# Substitutions in a minibinder against a bacterial DUF995 protein

The target is a DUF995 domain-containing protein from bacteria.

Target sequence: MPQRLPSSPTRHLARLTAAGAVFCALAATAKEVPLTGPQIRAAISGKYVTDEHHWGHKYFADGRVERLENGRQRSARWSVKGNQLCLLQPEISKDEPICYQVLRDGQKLQYKDDAQFVVYRGLVRPMPKREP

Starting binder sequence: MNLDLIITIEDIDELIKLQMKALESADIADEYRKEMIKMVEEIYKALKEKHRKSEFTLKDLMEIMQEKEDEYGLPGVHLSYAFKKFLKYLEKKQ

Computed backbone of the complex, before any changes:
Amino acid sequence: MPQRLPSSPTRHLARLTAAGAVFCALAATAKEVPLTGPQIRAAISGKYVTDEHHWGHKYFADGRVERLENGRQRSARWSVKGNQLCLLQPEISKDEPICYQVLRDGQKLQYKDDAQFVVYRGLVRPMPKREP
Amino acid sequence: MNLDLIITIEDIDELIKLQMKALESADIADEYRKEMIKMVEEIYKALKEKHRKSEFTLKDLMEIMQEKEDEYGLPGVHLSYAFKKFLKYLEKKQ
């Protein structure tokens, strides 16, 4: 549900003069920013990423992932290759990692696969310290 | 990946078959499996409806899938992997 009316793509001249009907027209269309490899590492290392319903991933600095996902507790590995987050989840794809572009909007992260599907949508949280 | 590729009913059936097989074999809790199966059934219906009405491309298929996954709020990792198998199926048909 939009909090403000999104901008129209129409009259750039009208927006030039008024600093526009939606002053940040691009901000009204809420656009995720793709992260570089170092930004991915900074965003998730030592953090908990979760949709608060179906999944939660604890990303440890040493490349371990502890996953609570679809009612199961699982392990995985993570790494950054180029500007992608690669997850090795043995029950999903055996020994083949699946790599994602990571997009960020504030505390929200999206992991987008090479087919352009958003596979994970989550919020970045501090690592839980008690009873995972 | 050719987003303009024309998708047939046979292709839709294969996608759904791959996704249902992935869900049947996934080690996930039954409640989540049932919710995902329901979503895939709705995807199947939506894909067939769109295919019936117009020339139907891979782009159309992917948009419908993403819309339904967003509606359900479900992580698509098992289905994403099944979709990669579907893309390989499409490549072999070419």

Every structure and binding effect described here is a computed prediction, not a measurement.

## 1. Tyr32Phe

Problem: Is the binder substitution Tyr32Phe predicted to improve on the starting design?

Solution: Yes, by a large margin. In helix 2, Tyr32 rests against the target's His54, Asn70 and Gly71. Phenylalanine keeps these contacts and also reaches target His53, so shedding the hydroxyl may let the ring settle more snugly. Contacts shift elsewhere too, and binder Ile28 loses its backbone hydrogen bond to target Arg72. This candidate becomes the template, the best design so far, on which further substitutions are made.

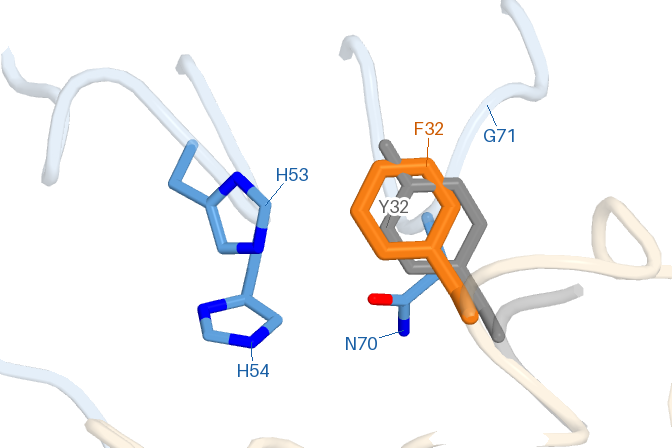
Tyr32Phe, with the old side chain in gray, the new one in orange, and target His53, His54, Asn70 and Gly71 in blue. Each close-up shows one of several predicted models, with close polar atoms joined by dashes; the text goes by what most predictions agree on, which may be fewer bonds.

## 2. Phe32Tyr, Met36His and Gly76Thr

Problem: Which is predicted to bind more tightly, the template or the candidate with Phe32Tyr, Met36His and Gly76Thr?

Solution: The candidate. Restoring tyrosine gives up the contact with target His53, while His36 in helix 2 only grazes target Asn70, as methionine does. In the loop, Thr76 preserves glycine's backbone-to-backbone hydrogen bond with target Val119. These contacts do not explain the gain, and no single substitution can take the credit. All three pass into the template.

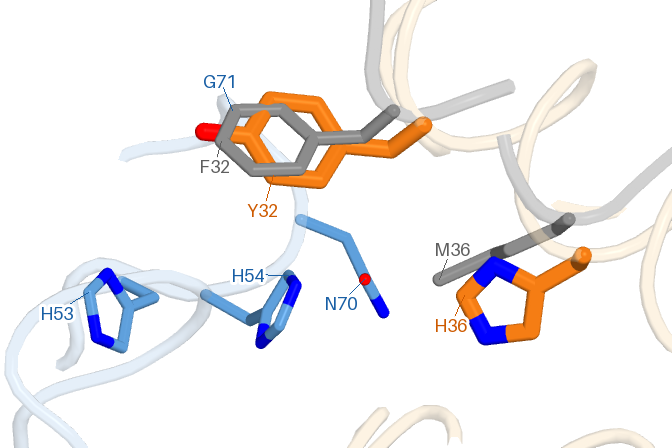
Phe32Tyr and Met36His beside target His53, His54, Asn70 and Gly71.

## 3. Ala29Gly, Tyr32Glu and His36Phe

Problem: Up, down or flat: predicted binding after Ala29Gly, Tyr32Glu and His36Phe?

Solution: Flat. Loop residue Gly29 retains the backbone hydrogen bond with target Asn70 but no longer touches target Gly71. Glu32 lets go of target His54, while Phe36 makes fuller contact with Asn70. The losses and gains may offset one another, and the template stays.

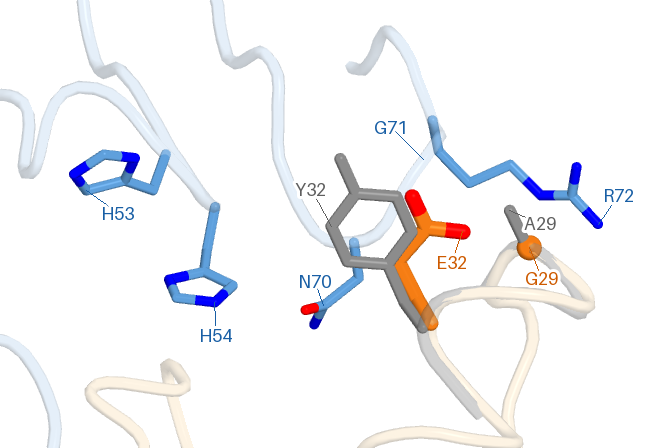
Tyr32Glu and Ala29Gly near target His54, Asn70, Gly71 and Arg72.

## 4. Glu35Lys

Problem: Is the Glu35Lys candidate predicted to be an improvement on the template?

Solution: No, it is roughly equal. Glu35, in helix 2, merely brushes target His54, and lysine finds no lasting partner. A charge reversal probably matters little this far toward the rim of the interface. The substitution is not kept.

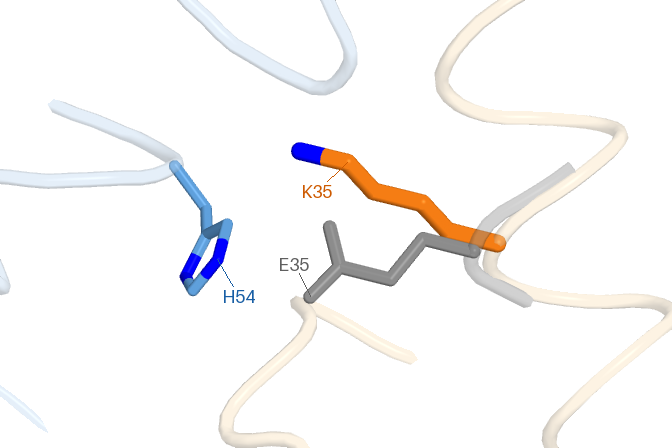
Glu35Lys shown with target His54.

## 5. Gln66Ile

Problem: Compare the Gln66Ile candidate with the template: which has the tighter modelled binding?

Solution: Neither; they look equivalent. From helix 3, Gln66 lies against target Phe117 and Val118 and hydrogen-bonds to the Val118 backbone. Isoleucine cannot form that bond and touches only Phe117. Nonpolar contact with the ring may compensate, or the bond may be worth little. The template keeps glutamine.

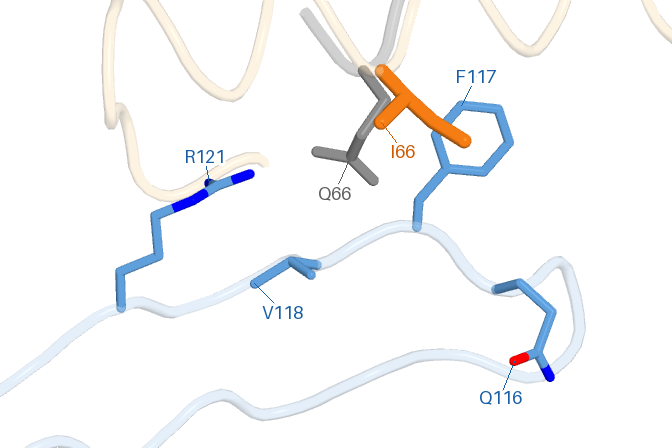
Gln66Ile beside target Gln116, Phe117, Val118 and Arg121.

## 6. Leu74Val

Problem: Does computed binding go up, go down or stay flat after Leu74Val?

Solution: It stays flat. Loop residue Leu74 leans on target His54, and its backbone hydrogen-bonds to target Arg121. Valine loses that bond but still reaches His54, suggesting that a shorter nonpolar side chain is adequate. The template is unchanged.

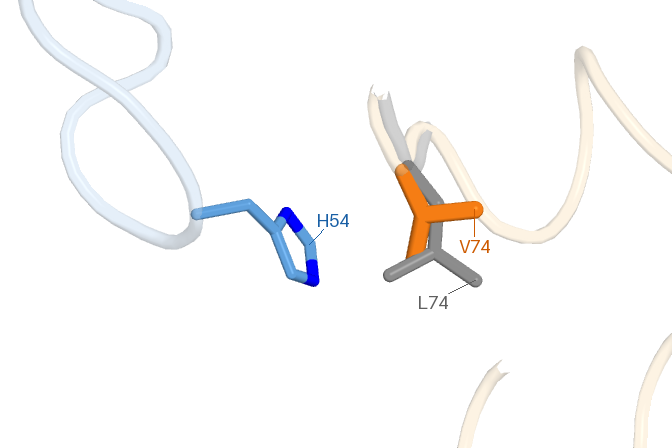
Leu74Val next to target His54.

## 7. Thr76Glu

Problem: Would Thr76Glu be expected to improve on the template?

Solution: No, it is a large step backward. Thr76 ties the binder's loop to a target strand through its backbone hydrogen bond with Val119. Glutamate loses this link and, although it hydrogen-bonds to target Asn70, brings a negative charge close to target Glu69. Repulsion and the broken backbone pairing are the likely causes. Threonine stays.

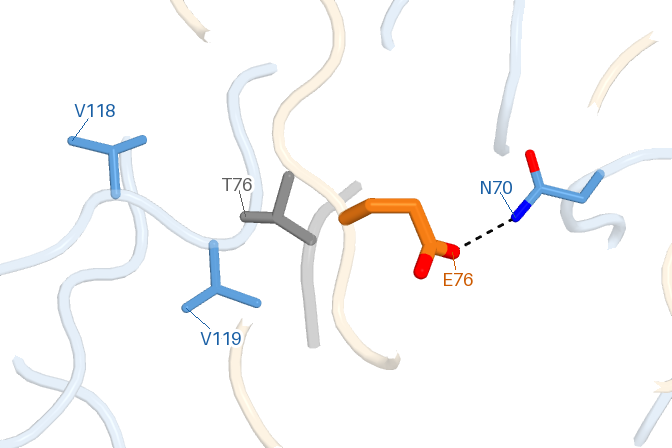
Thr76Glu with target Asn70, Val118 and Val119.

## 8. Ile28Thr

Problem: Between the Ile28Thr candidate and the template, which is predicted to hold the target more tightly?

Solution: The template is. Both side chains at this loop position touch target Asn70, but with threonine the backbone hydrogen bond to target Arg72 disappears. Candidate 1 improves despite losing the same bond, so threonine's smaller, more polar surface may also be responsible. Isoleucine is retained.

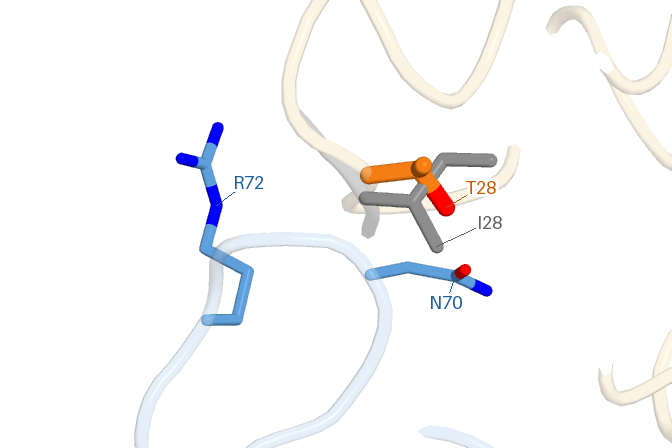
Ile28Thr alongside target Asn70 and Arg72.

## 9. Tyr32Ala, His36Ser and Asp70Gln

Problem: Up, down or flat: modelled binding after Tyr32Ala, His36Ser and Asp70Gln?

Solution: Down. Ala32 keeps target Asn70 but loses His54 and Gly71, and Ser36 has no steady partner. In helix 3, binder Asp70 forms a salt bridge with target Arg121, whereas neutral glutamine can only rest against it. Losing that charge pair is a plausible cost, though this candidate cannot separate the three effects. None is carried forward.

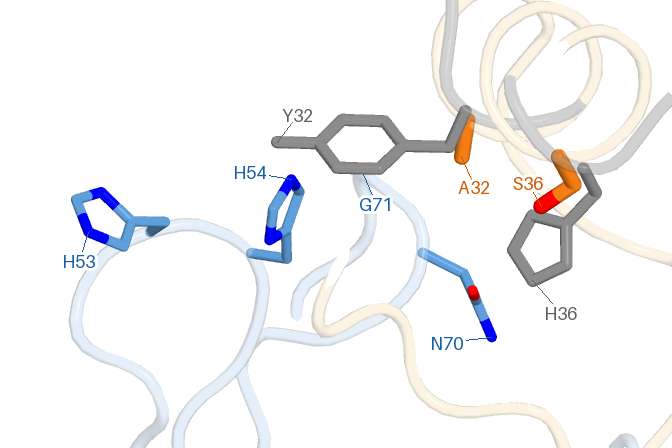
Tyr32Ala and His36Ser near target His53, His54, Asn70 and Gly71.

## 10. Glu67Lys

Problem: Is Glu67Lys predicted to do better than the template?

Solution: No, about the same. Neither glutamate nor lysine at this helix 3 position engages the target consistently, which probably explains why the charge makes little difference. The template stands.

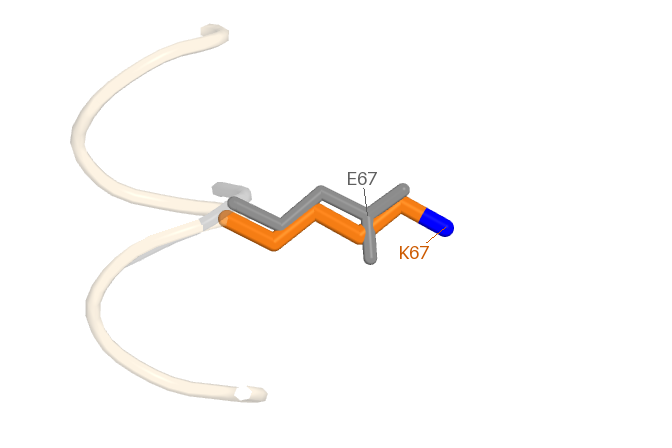
Glu67Lys, with no target residue near enough to be drawn.

## 11. Val77Tyr

Problem: Compare the Val77Tyr candidate with the template: which is expected to bind more tightly?

Solution: The template. Val77, in helix 4, sits against target Ile92. Tyrosine adds contacts with target Val119 and Tyr120 and a hydrogen bond to target Asn70, but neighbouring binder His78 loses touch with Ile92. The bulky ring may disturb how the helix sits, so extra contacts need not mean a better fit. Valine remains.

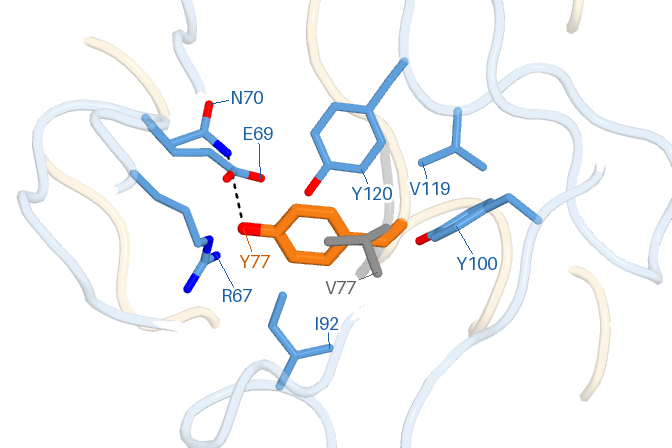
Val77Tyr among target Asn70, Ile92, Val119 and Tyr120.

## 12. Tyr81Leu

Problem: Up, down or flat: predicted binding after Tyr81Leu?

Solution: Up. Tyr81, in helix 4, touches target Ser93 and Ile98, and leucine keeps only Ile98. A compact aliphatic side chain may suit that nonpolar strand residue better than a large ring with a polar tip. Elsewhere, binder Asp27 gains contact with target Glu91, and the backbone of binder Gly73 hydrogen-bonds to target His54. This candidate becomes the template.

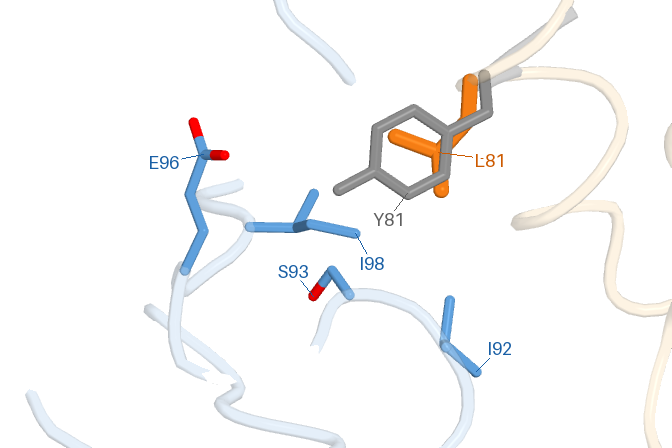
Tyr81Leu beside target Ile92, Ser93, Glu96 and Ile98.

## 13. Tyr32Arg

Problem: Is the Tyr32Arg candidate a predicted improvement on the new template?

Solution: No, the two are roughly equal. Arginine stays against target Asn70 but gives up the tyrosine's contacts with target His54 and Gly71, which apparently contribute little in this setting. The substitution is not adopted.

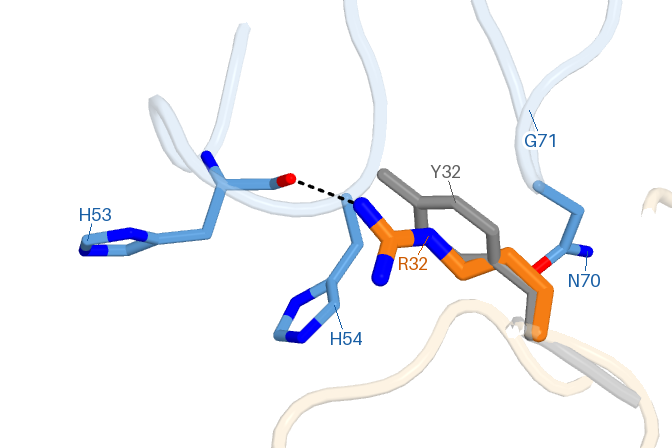
Tyr32Arg with target His53, His54, Asn70 and Gly71.

## 14. Tyr32Ala

Problem: Which has the stronger computed binding, the Tyr32Ala candidate or the template?

Solution: Neither; they come out alike. Alanine also loses target His54 and Gly71 while keeping Asn70, so bulk seems dispensable here. This points toward His36Ser or Asp70Gln as the trouble in candidate 9, although that comparison uses an earlier template. Tyrosine stays.

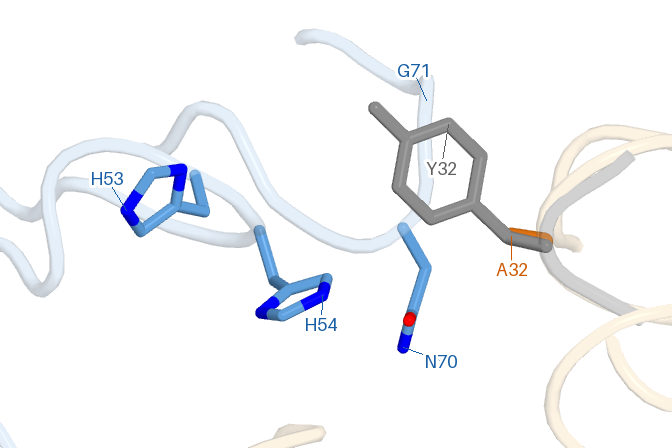
Tyr32Ala near target His53, His54, Asn70 and Gly71.

## 15. Tyr32His

Problem: Does expected binding rise, fall or stay flat after Tyr32His?

Solution: It stays flat. Of tyrosine's target partners, the smaller, polar ring retains only Asn70, and binder Gly73 loses its hydrogen bond to target His54. Being aromatic does not appear sufficient to reproduce the effect of phenylalanine. The template is kept.

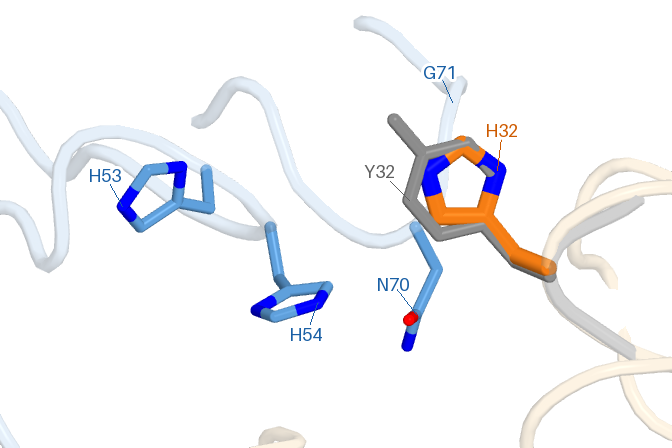
Tyr32His beside target His53, His54, Asn70 and Gly71.

## 16. Leu74Tyr

Problem: Would Leu74Tyr be predicted to improve on the template?

Solution: No, it is about level. Tyrosine still meets target His54 but drops the backbone bond to target Arg121. Binder Tyr32, Gly73 and Pro75 all lose their hold on His54, while the Pro75 backbone gains a hydrogen bond to target Asn70. The loop seems to accommodate the ring without net benefit, and leucine remains.

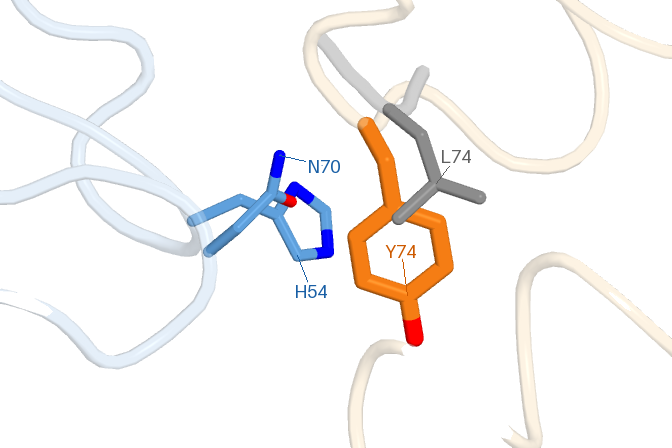
Leu74Tyr next to target His54 and Asn70.

## 17. Gln19Leu, Glu69Met and Val77Pro

Problem: Compare the template with the candidate carrying Gln19Leu, Glu69Met and Val77Pro: which is predicted to bind more tightly?

Solution: Neither; they look equivalent. Position 19 in helix 1 has no lasting target contact either way. In helix 3, Met69 settles against target Phe117, which binder Glu69 only skims. Pro77 keeps target Ile92 and adds Val119 and Tyr120, as Tyr77 does, but without dislodging binder His78, perhaps because proline is compact. Individual effects could be cancelling, and none of the three is kept.

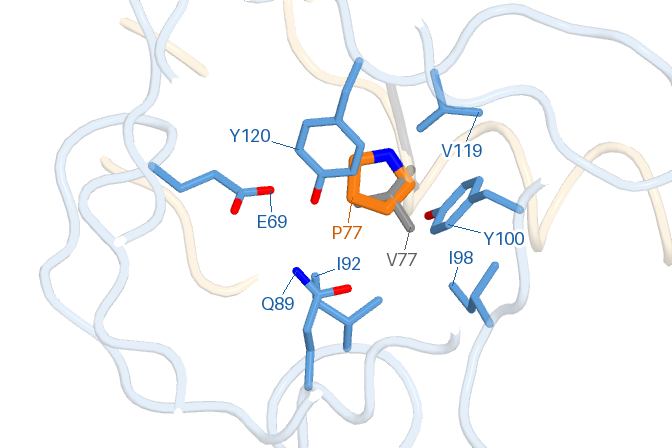
Val77Pro among target Ile92, Ile98, Val119 and Tyr120.

## 18. Tyr32Arg, Leu74Phe and Phe83Tyr

Problem: Up, down or flat: computed binding after Tyr32Arg, Leu74Phe and Phe83Tyr?

Solution: Flat. Arg32 again touches only target Asn70. Phe74 preserves leucine's contacts with target His54 and Arg121, although binder Gly73 and Pro75 lose His54. In helix 4, Tyr83 lies against target Ala115 and Phe117 just as phenylalanine does, suggesting there is room for the hydroxyl. The template does not change.

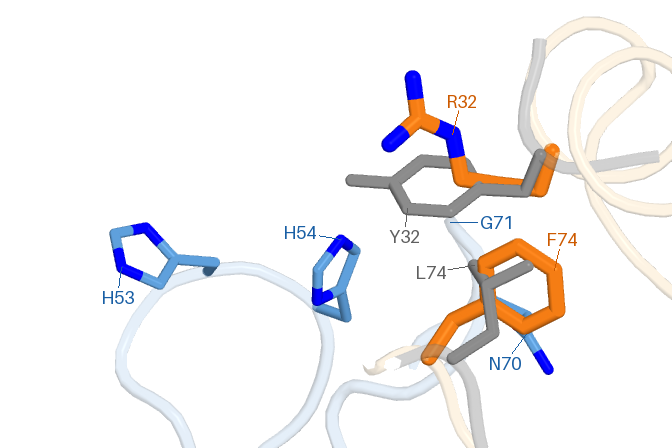
Tyr32Arg and Leu74Phe with target His53, His54, Asn70 and Gly71.

## The final design and what the target favors

The best design overall is candidate 12. It differs from the start by Met36His, Gly76Thr and Tyr81Leu and is predicted to bind far better.

Final binder sequence: MNLDLIITIEDIDELIKLQMKALESADIADEYRKEHIKMVEEIYKALKEKHRKSEFTLKDLMEIMQEKEDEYGLPTVHLSLAFKKFLKYLEKKQ

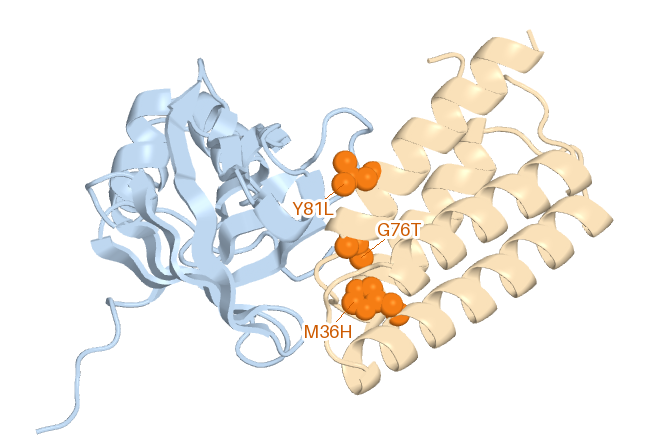
The whole final complex, with the target in pale blue, the binder in pale orange and the side chains that differ from the start as orange spheres.

The predictions favor two binder loops held by backbone hydrogen bonds. In one, Ile28 and Ala29 bond to target Arg72 and Asn70, with isoleucine preferred over threonine at 28. In the other, Thr76 pairs with target Val119, while Pro75 nestles against target His54, Trp55 and Tyr120. Position 76 appears to want a small, uncharged residue.

In helix 4, compact nonpolar side chains are favored: valine at 77 against target Ile92, and leucine at 81 against target Ile98. Binder Met62, Met65 and Phe83 surround target Phe117. Salt bridges join binder Asp27 to target Arg72 and Arg74, binder Asp70 to target Arg121, and binder Lys84 to target Asp114. These suggest nonpolar cover for Phe117 and complementary charges, though none of those six binder positions is varied alone.

Binder positions 35, 66, 67 and 74 tolerate the substitutions tried. Position 32 is also permissive, but only phenylalanine brings a predicted gain by itself, and it is untested in the final design. The predictions argue against glutamate at 76, near the target's Glu69, and against bulky tyrosine at 77 or 81. More tentatively, they discourage removing the negative charge at binder position 70.